# Fitting a nanobody to a Streptomyces FxLYD domain protein

The surface this nanobody covers, on an FxLYD domain-containing protein from Streptomyces, is made of a short piece of helix, two strand segments and their neighbouring loops. It is rich in charge, with arginines and a lysine lying among aspartates. The binder meets it mostly through CDR3, with CDR1 and CDR2 at the margin. Every structure and binding effect described here is computed, not measured.

Target sequence: MPWKIARTPFTSISTPANTAEAGRRFDDVKSGVDARDDVRLGTPATASDGRTTVEVTATNSADSAKSFTVEVDFTDRDGKLLDAVVLTVSDVPAGGTGKGTARSTHDLSGDVRAKVPRAVRH

Starting nanobody: QVQLVESGGGLVQAGDSLRLSCAASGRGFSKHSMGWFRQALGKEREFVAVINGIDGSTYYTDSVKGRFTISRDNAKNTVYLQMNSLKPEDTAVYYCARPIGIYEPPLPYPGDYDYWGQGTQVTVSS

Structure prediction before any mutation:
């Protein structure tokens, strides 16, 4: 439980590069189905190594096993992008759920929020 | 694309009630949190209320607790703000908002939201 974290200036050196990498990851699955309504984010938390994590739950309403490629953007309270990561929740059974954990690529400080701007089922 | 359209604003007297509506169009609505924000002239946009799409739980800023009620009608893709016992301090443009994605935590910050309506004016005279 973080009880005292000093706010640091923006020193993110990879945020634009992380969003470009996310674009490339989604090019690989561009024929899939928009799945944002089937993806749920938990509450962001600070892991013991200082990174921010959030649980991702994908629900597969299809009649066959599917994988989900999910972008998670970490933002401050005003929506400014702090980090972006892409994960795949693989081989979710028909009618089932799958879980993954999004983890920031560097330490984030302050009241960190998480968003899913893109998710594709494939 | 998602579009949000607020309605129900107007000029009322202190102590009156108004009901705002926010109609959502486009892709799905039923699991998403929906929020109301307001912006008085010369001030920053501030949080008013949110209703969670997963469990229907509601959260309010302190100045409206007990007077305002947020609710939703999934069949109509509409969220409402019932505003009772209105005060001149409630005068503002009211906006509804929706995030991209589905979220378990409360969403009390403007940065939690991606789609915004154009707003509806509420003016409360003394």
């Amino acid at each position: 439980m973080p009880w005292k974290i000093a706010r640091t200036p923006f020193t993110s050196i990879s945020t634009p590069a992380n969003t470009a990498e996310a674009g490339r990851r989604f090019d690989d699955v561009k024929s899939g189905v928009d799945a944002r309504d089937d993806v749920r984010l938990g509450t962001p938390a600070t892991a013991s190594d200082g990174r921010t994590t959030v649980e991702v739950t994908a629900t597969n309403s299809a009649d066959s096993a599917k994988s989900f490629t999910v972008e998670v953007d970490f933002t401050d309270r005003d929506g400014k992008l702090l980090d972006a990561v892409v994960l795949t929740v693989s081989d979710v059974p028909a009618g089932g759920t799958g879980k993954g954990t999004a983890r920031s690529t560097h330490d984030l400080s302050g009241d960190v929020r998480a968003k899913v701007p893109r998710a594709v089922r494939h | 694309q998602v579009q949000l359209v607020e309605s129900g604003g107007g000029l009322v007297q202190a102590g009156d009630s108004l009901r705002l509506s926010c109609a959502a169009s486009g892709r799905g609505f039923s699991k998403h949190s929906m929020g109301w924000f307001r912006q008085a002239l010369g001030k920053e946009r501030e949080f008013v209320a949110v209703i969670n799409g997963i469990d229907g739980s509601t959260y309010y800023t302190d100045s409206v607790k007990g007077r305002f009620t947020i609710s939703r009608d999934n069949a109509k893709n509409t969220v409402y703000l019932q505003m009772n016992s209105l005060k001149p301090e409630d005068t503002a443009v009211y906006y509804c908002a929706r995030p991209i994605g589905i979220y378990e935590p409360p969403l009390p910050y403007p940065g939690d939201y991606d789609y915004w309506g154009q707003g509806t004016q509420v003016t409360v005279s003394s």

Numbering runs sequentially along each chain and follows no antibody scheme.

## 1. K31A/I100E

The first variant, K31A/I100E, is predicted to stabilize binding relative to the start. In CDR3, I100 rests against target R36, and glutamate keeps that packing while adding a salt bridge. In CDR1, alanine gives up K31's faint contact with target D37, against which binder R27 now settles. The new charge pair is a plausible cause, but the swaps arrive together, so neither can take the credit. Both are carried forward.

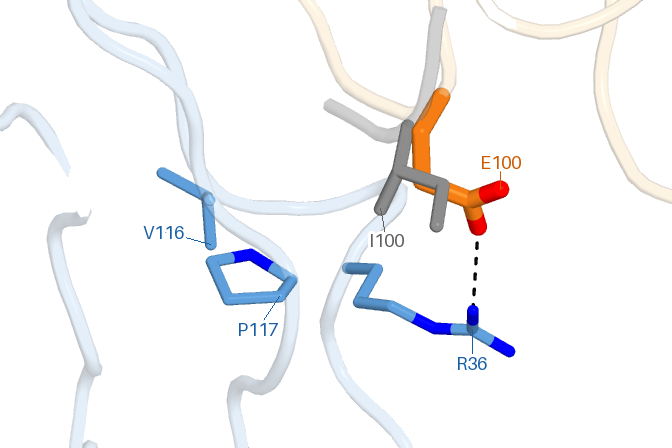
I100E with target R36, V116 and P117, showing the old side chain in gray, the new in orange and target residues in blue. Only one of the repeated predictions is pictured each time, with dashes for its possible hydrogen bonds; the text goes by what most predictions agree on, which may be fewer bonds.

## 2. I54Q

Set against the best design so far, I54Q is expected to bind about the same. This CDR2 isoleucine only grazes target R40, whereas glutamine packs against it. The fuller contact brings no evident benefit, so I54 stays.

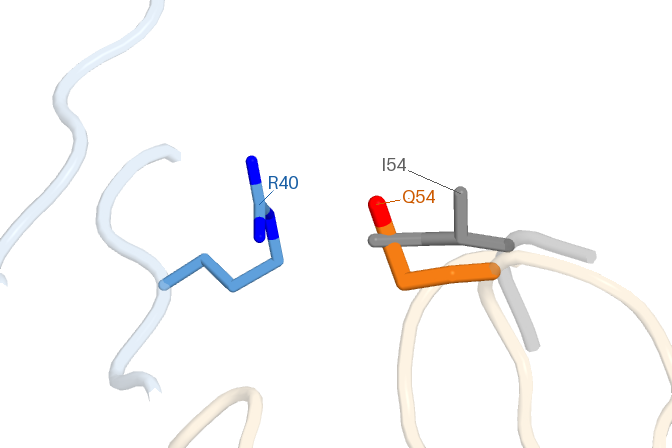
I54Q beside target R40.

## 3. L107F

The model says L107F greatly weakens the interface. Leucine, in CDR3, just brushes target R113. Phenylalanine finds no lasting contact, and nearby binder Y109 loses its hydrogen bond to target D111. The ring may disturb how this part of the loop sits, and L107 is retained.

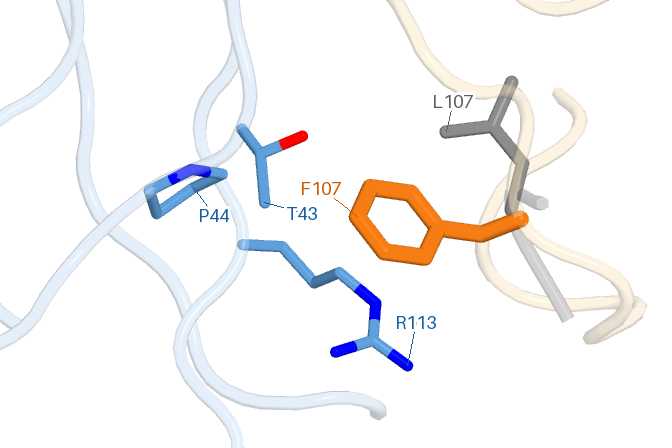
L107F with target T43, P44 and R113.

## 4. H32G

With H32G, the binder's predicted grip is far worse. The CDR1 histidine packs against target D37 and hydrogen-bonds to it. Glycine can offer neither side-chain interaction and may also loosen the loop. The variant cannot be placed reliably on the target, so that explanation rests on the old contacts alone. H32 stays.

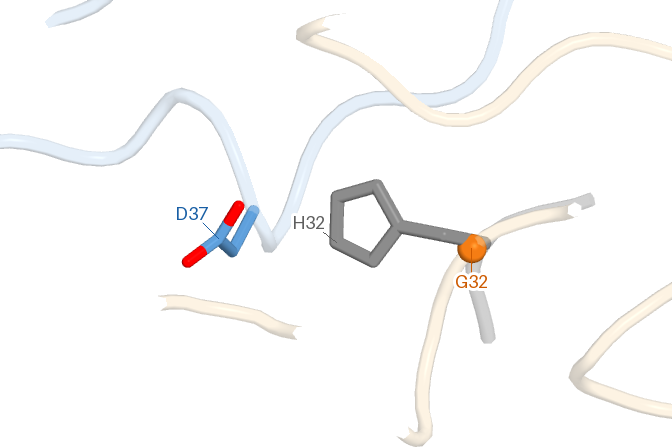
H32G beside target D37.

## 5. P105Q

For P105Q, the predicted outcome is a gain of affinity. Proline at this CDR3 position hardly reaches target T43, while glutamine lies against both T43 and P44. Its longer side chain probably covers this target loop more fully. The swap is carried forward.

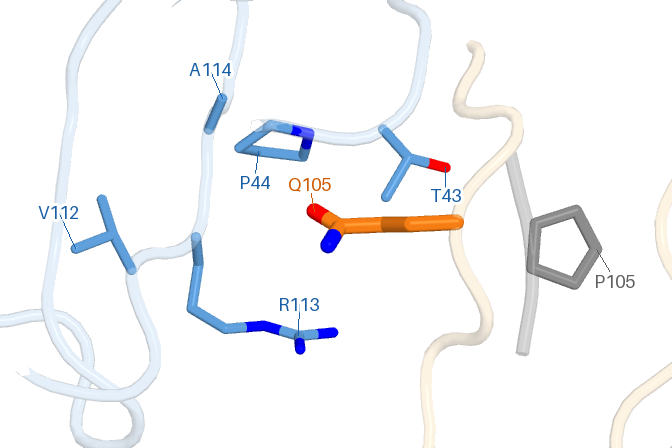
P105Q with target T43, P44 and V112 to A114.

## 6. I102F

The computed effect of I102F is a reduction in binding. Like isoleucine, phenylalanine packs against target D37 and R40 and keeps a main-chain hydrogen bond between CDR3 and target L41. The losses lie elsewhere: binder R27 stops packing against target D37, binder H32 loses its hydrogen bond to that aspartate, and binder Q105 leaves target P44. The larger ring seems to fit at its neighbours' expense, so I102 remains.

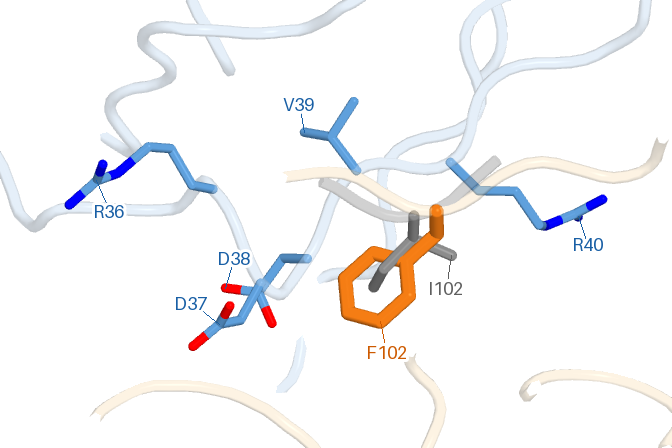
I102F with the target stretch from R36 to R40.

## 7. R27A

R27A is predicted to destabilize binding. This CDR1 arginine packs against target D37 and forms a salt bridge with it, though it also sits near the positive charge of target R36. Alanine removes the attraction and the repulsion together, and binder E100 now lies close to the similarly negative target D37. On balance the arginine appears worth its awkward neighbour, and it is kept.

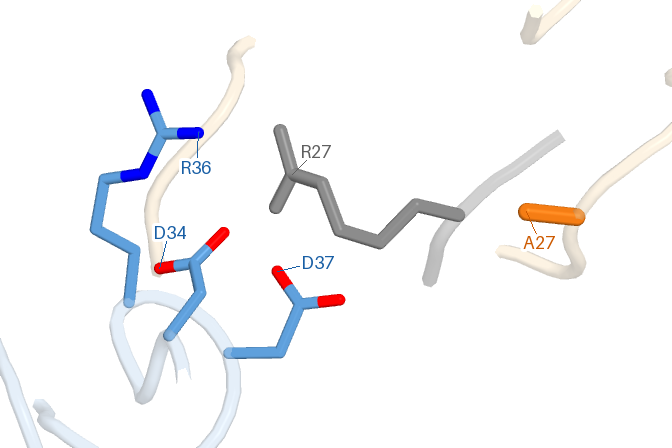
R27A with target D34, R36 and D37.

## 8. Y109E

Compared with the best design so far, Y109E is expected to bind far more weakly. The CDR3 tyrosine hydrogen-bonds to target R77 and D111 and packs against target R77 and R113. Glutamate replaces all this with a salt bridge to R77. Binder Y103 and P106 also lose their hydrogen bonds to target V116 and R113 respectively, and binder Q105 comes off target P44. A complementary charge apparently cannot substitute for a broad ring with a polar tip. Y109 stays.

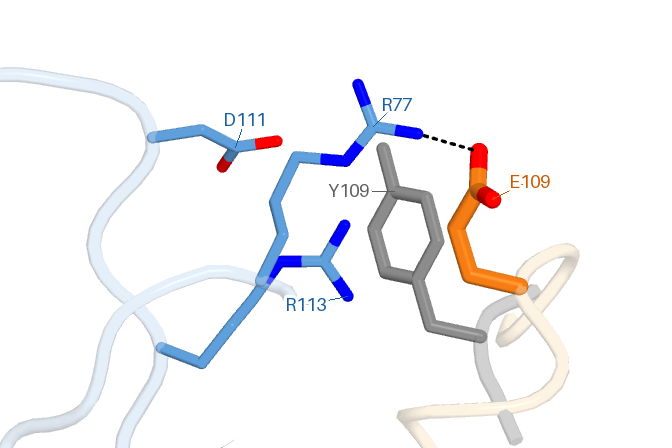
Y109E with target R77, D111 and R113.

## 9. R27K

In the model, R27K weakens the interface. Lysine preserves the salt bridge to target D37 and is no longer close to target R36, but it lacks arginine's packing against D37. Taken with the alanine variant, this suggests that the flat guanidinium group contributes shape as well as charge. R27 is retained.

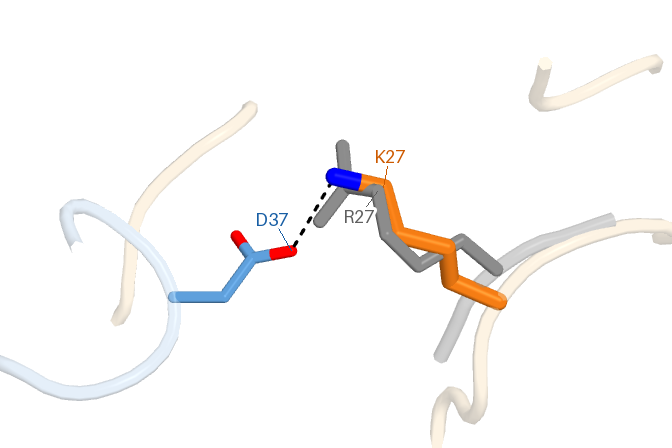
R27K beside target D37, with the old binder laid onto the new pose.

## 10. D114N

With D114N, the binder is predicted to grip the target less well. The aspartate, late in CDR3, forms a salt bridge with target K115. Asparagine is nearly the same size but neutral, and it holds no stable contact, while binder Q105 loses its packing against target P44. Charge is probably what counts here, and D114 stays.

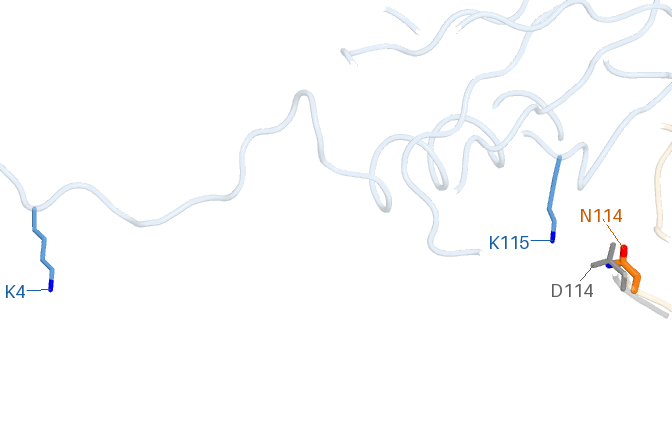
D114N with target K4 and K115.

## 11. R98K

For R98K, the prediction is essentially no change in affinity. Neither side chain at this position, at the base of CDR3, makes a persistent contact with the target, and the swap conserves the positive charge. With nothing gained, R98 remains.

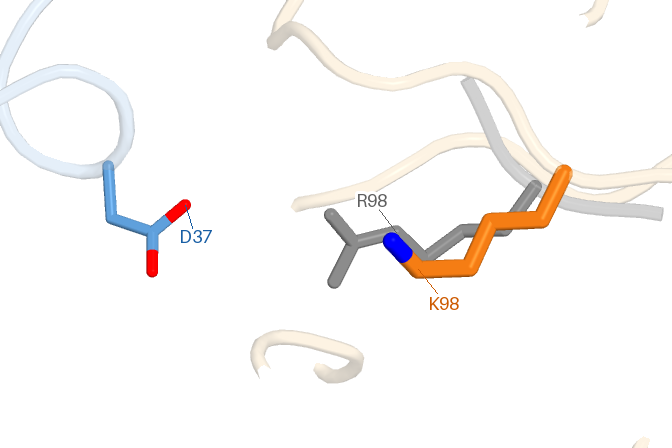
R98K with target D37.

## 12. G101N

The computed effect of G101N is a large improvement in binding. Glycine at this CDR3 position has no regular partner on the target, but asparagine packs against target V116 and hydrogen-bonds to its backbone. Binder Y103 moves its own hydrogen bond from the backbone of target V116 to that of A114, and packs against target A114 instead of K115. Binder E100 loses its packing against target R36 but keeps the salt bridge.

An amide suits exposed main chain, so the likely gain is that two binder side chains now hold this stretch of backbone. The swap is carried forward.

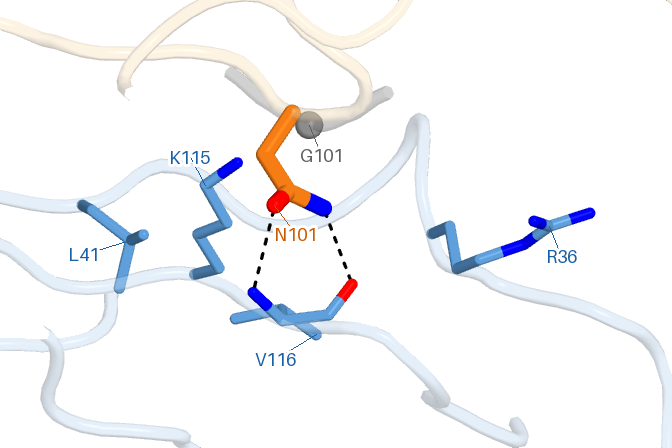
G101N with target R36, L41, K115 and V116.

## 13. I102F/D114Q

The pair I102F/D114Q is predicted to be strongly destabilizing for binding. F102 keeps isoleucine's contacts, but binder H32 again loses its hydrogen bond to target D37, and binder E104 no longer packs against target L41 and G42. Q114 only skims target K115, where aspartate made a salt bridge. Both effects echo earlier variants, though their shares of the loss cannot be separated. Neither swap is kept.

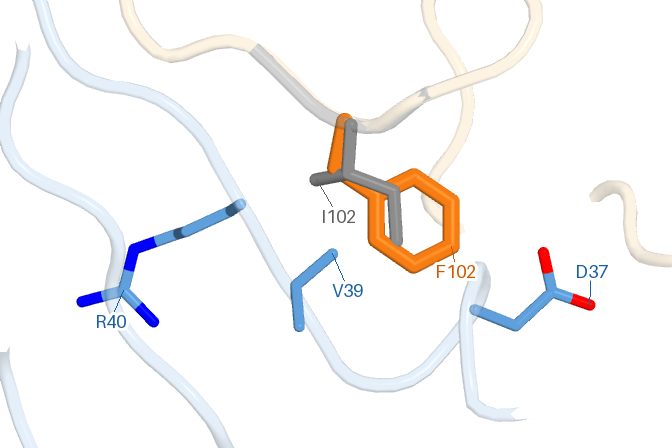
I102F with target D37, V39 and R40.

## 14. I102Y/Y109D

Against the best design so far, I102Y/Y109D is expected to bind much more weakly. Y102 retains the contacts with target D37, R40 and L41. D109 forms salt bridges with target R77 and R113 but gives up tyrosine's packing and hydrogen bonds, and the backbone of binder P106 loses its bond to target R113. A ring at 102 and an acid at 109 have each fared poorly alone, so both may contribute. Both swaps are dropped.

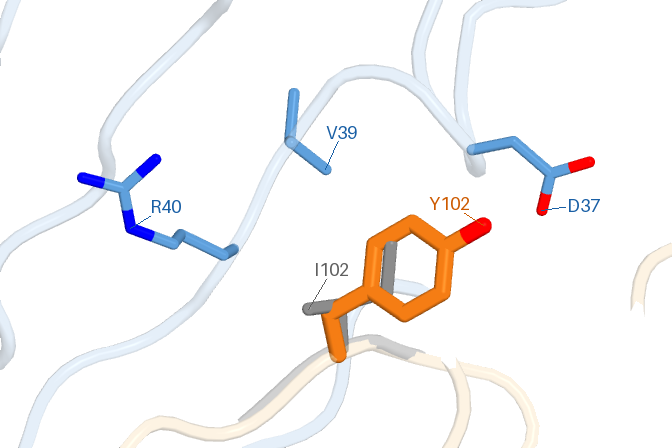
I102Y with target D37, V39 and R40.

## 15. G111N

The model says G111N leaves the interface about as strong as before. This CDR3 glycine uses its backbone to hydrogen-bond to target K115 and to the main chain of target R77. Asparagine keeps the K115 bond but exchanges the other for one to the backbone of target D78, with packing against target D78 and G79. The trade looks even, and G111 stays.

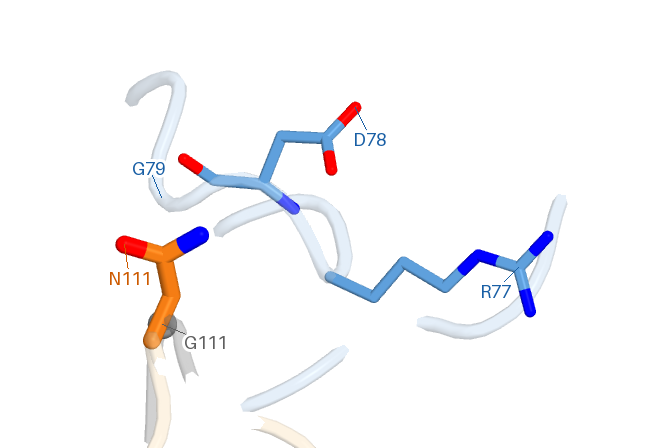
G111N with target R77, D78 and G79.

## 16. Y113R

With Y113R, the predicted grip on the target is far worse. The binder's CDR3 tyrosine makes only a glancing contact with target K115, and the arginine variant has no dependable bound position. So light a contact does not explain so large a loss. Repulsion from the lysine or poorer support for the loop are possibilities, and Y113 is kept.

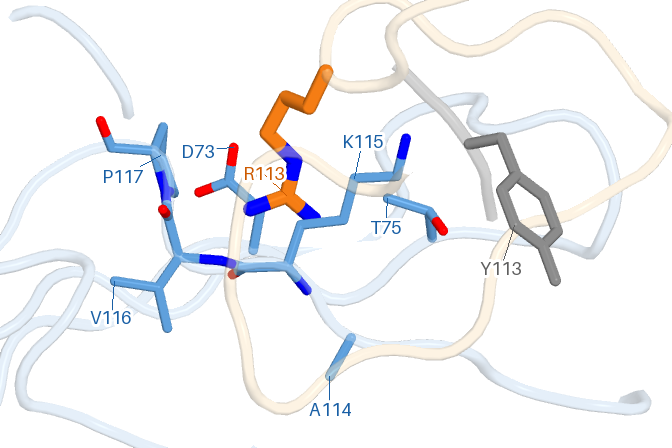
Y113R laid onto the earlier design's pose, with target D73, T75 and A114 to P117.

## The resulting design

The best design overall is the variant from trial 12, which carries K31A/I100E/G101N/P105Q. It is predicted to bind far better than the start, and its interface is modelled with confidence.

Final sequence: QVQLVESGGGLVQAGDSLRLSCAASGRGFSAHSMGWFRQALGKEREFVAVINGIDGSTYYTDSVKGRFTISRDNAKNTVYLQMNSLKPEDTAVYYCARPENIYEQPLPYPGDYDYWGQGTQVTVSS

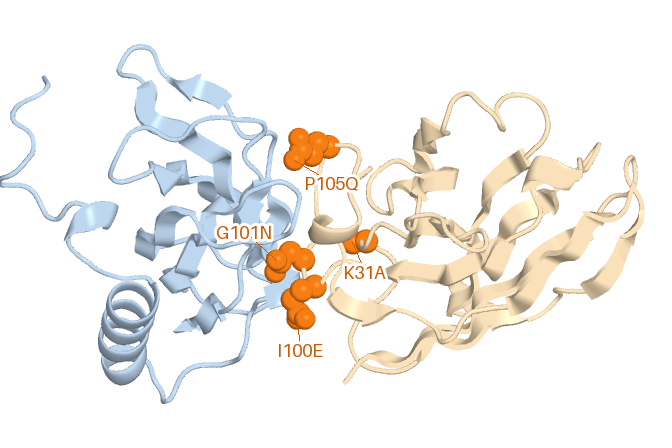
The whole final complex, with the target in pale blue, the binder in pale orange and side chains that differ from the start as orange spheres.

## What this target wants from a binder

The predictions favor a CDR3 that holds the target's backbone. Binder I102 and E104 make main-chain hydrogen bonds with target L41, while the side chains of binder N101 and Y103 bond to the backbone of target V116 and A114. A small amide serves well at binder position 101, a branched aliphatic side chain at 102, and glutamine at 105 beside target T43. Position 109 does best with tyrosine, lying against target R77, D111 and R113.

Around that core, the predictions favor matched charges. Binder E100, E104, D112 and D114 pair with target R36, R40, R113 and K115 respectively, although only D114 is tested on its own. Target D37 is best met by arginine at binder position 27 and histidine at 32.

The swaps to avoid, on these predictions, are aromatic rings at binder position 102, acids at 109, neutral amides at 114, and smaller replacements for R27 or H32. Phenylalanine at 107 and arginine at 113 are also costly, so a binder residue that scarcely meets the target should not be assumed free to change.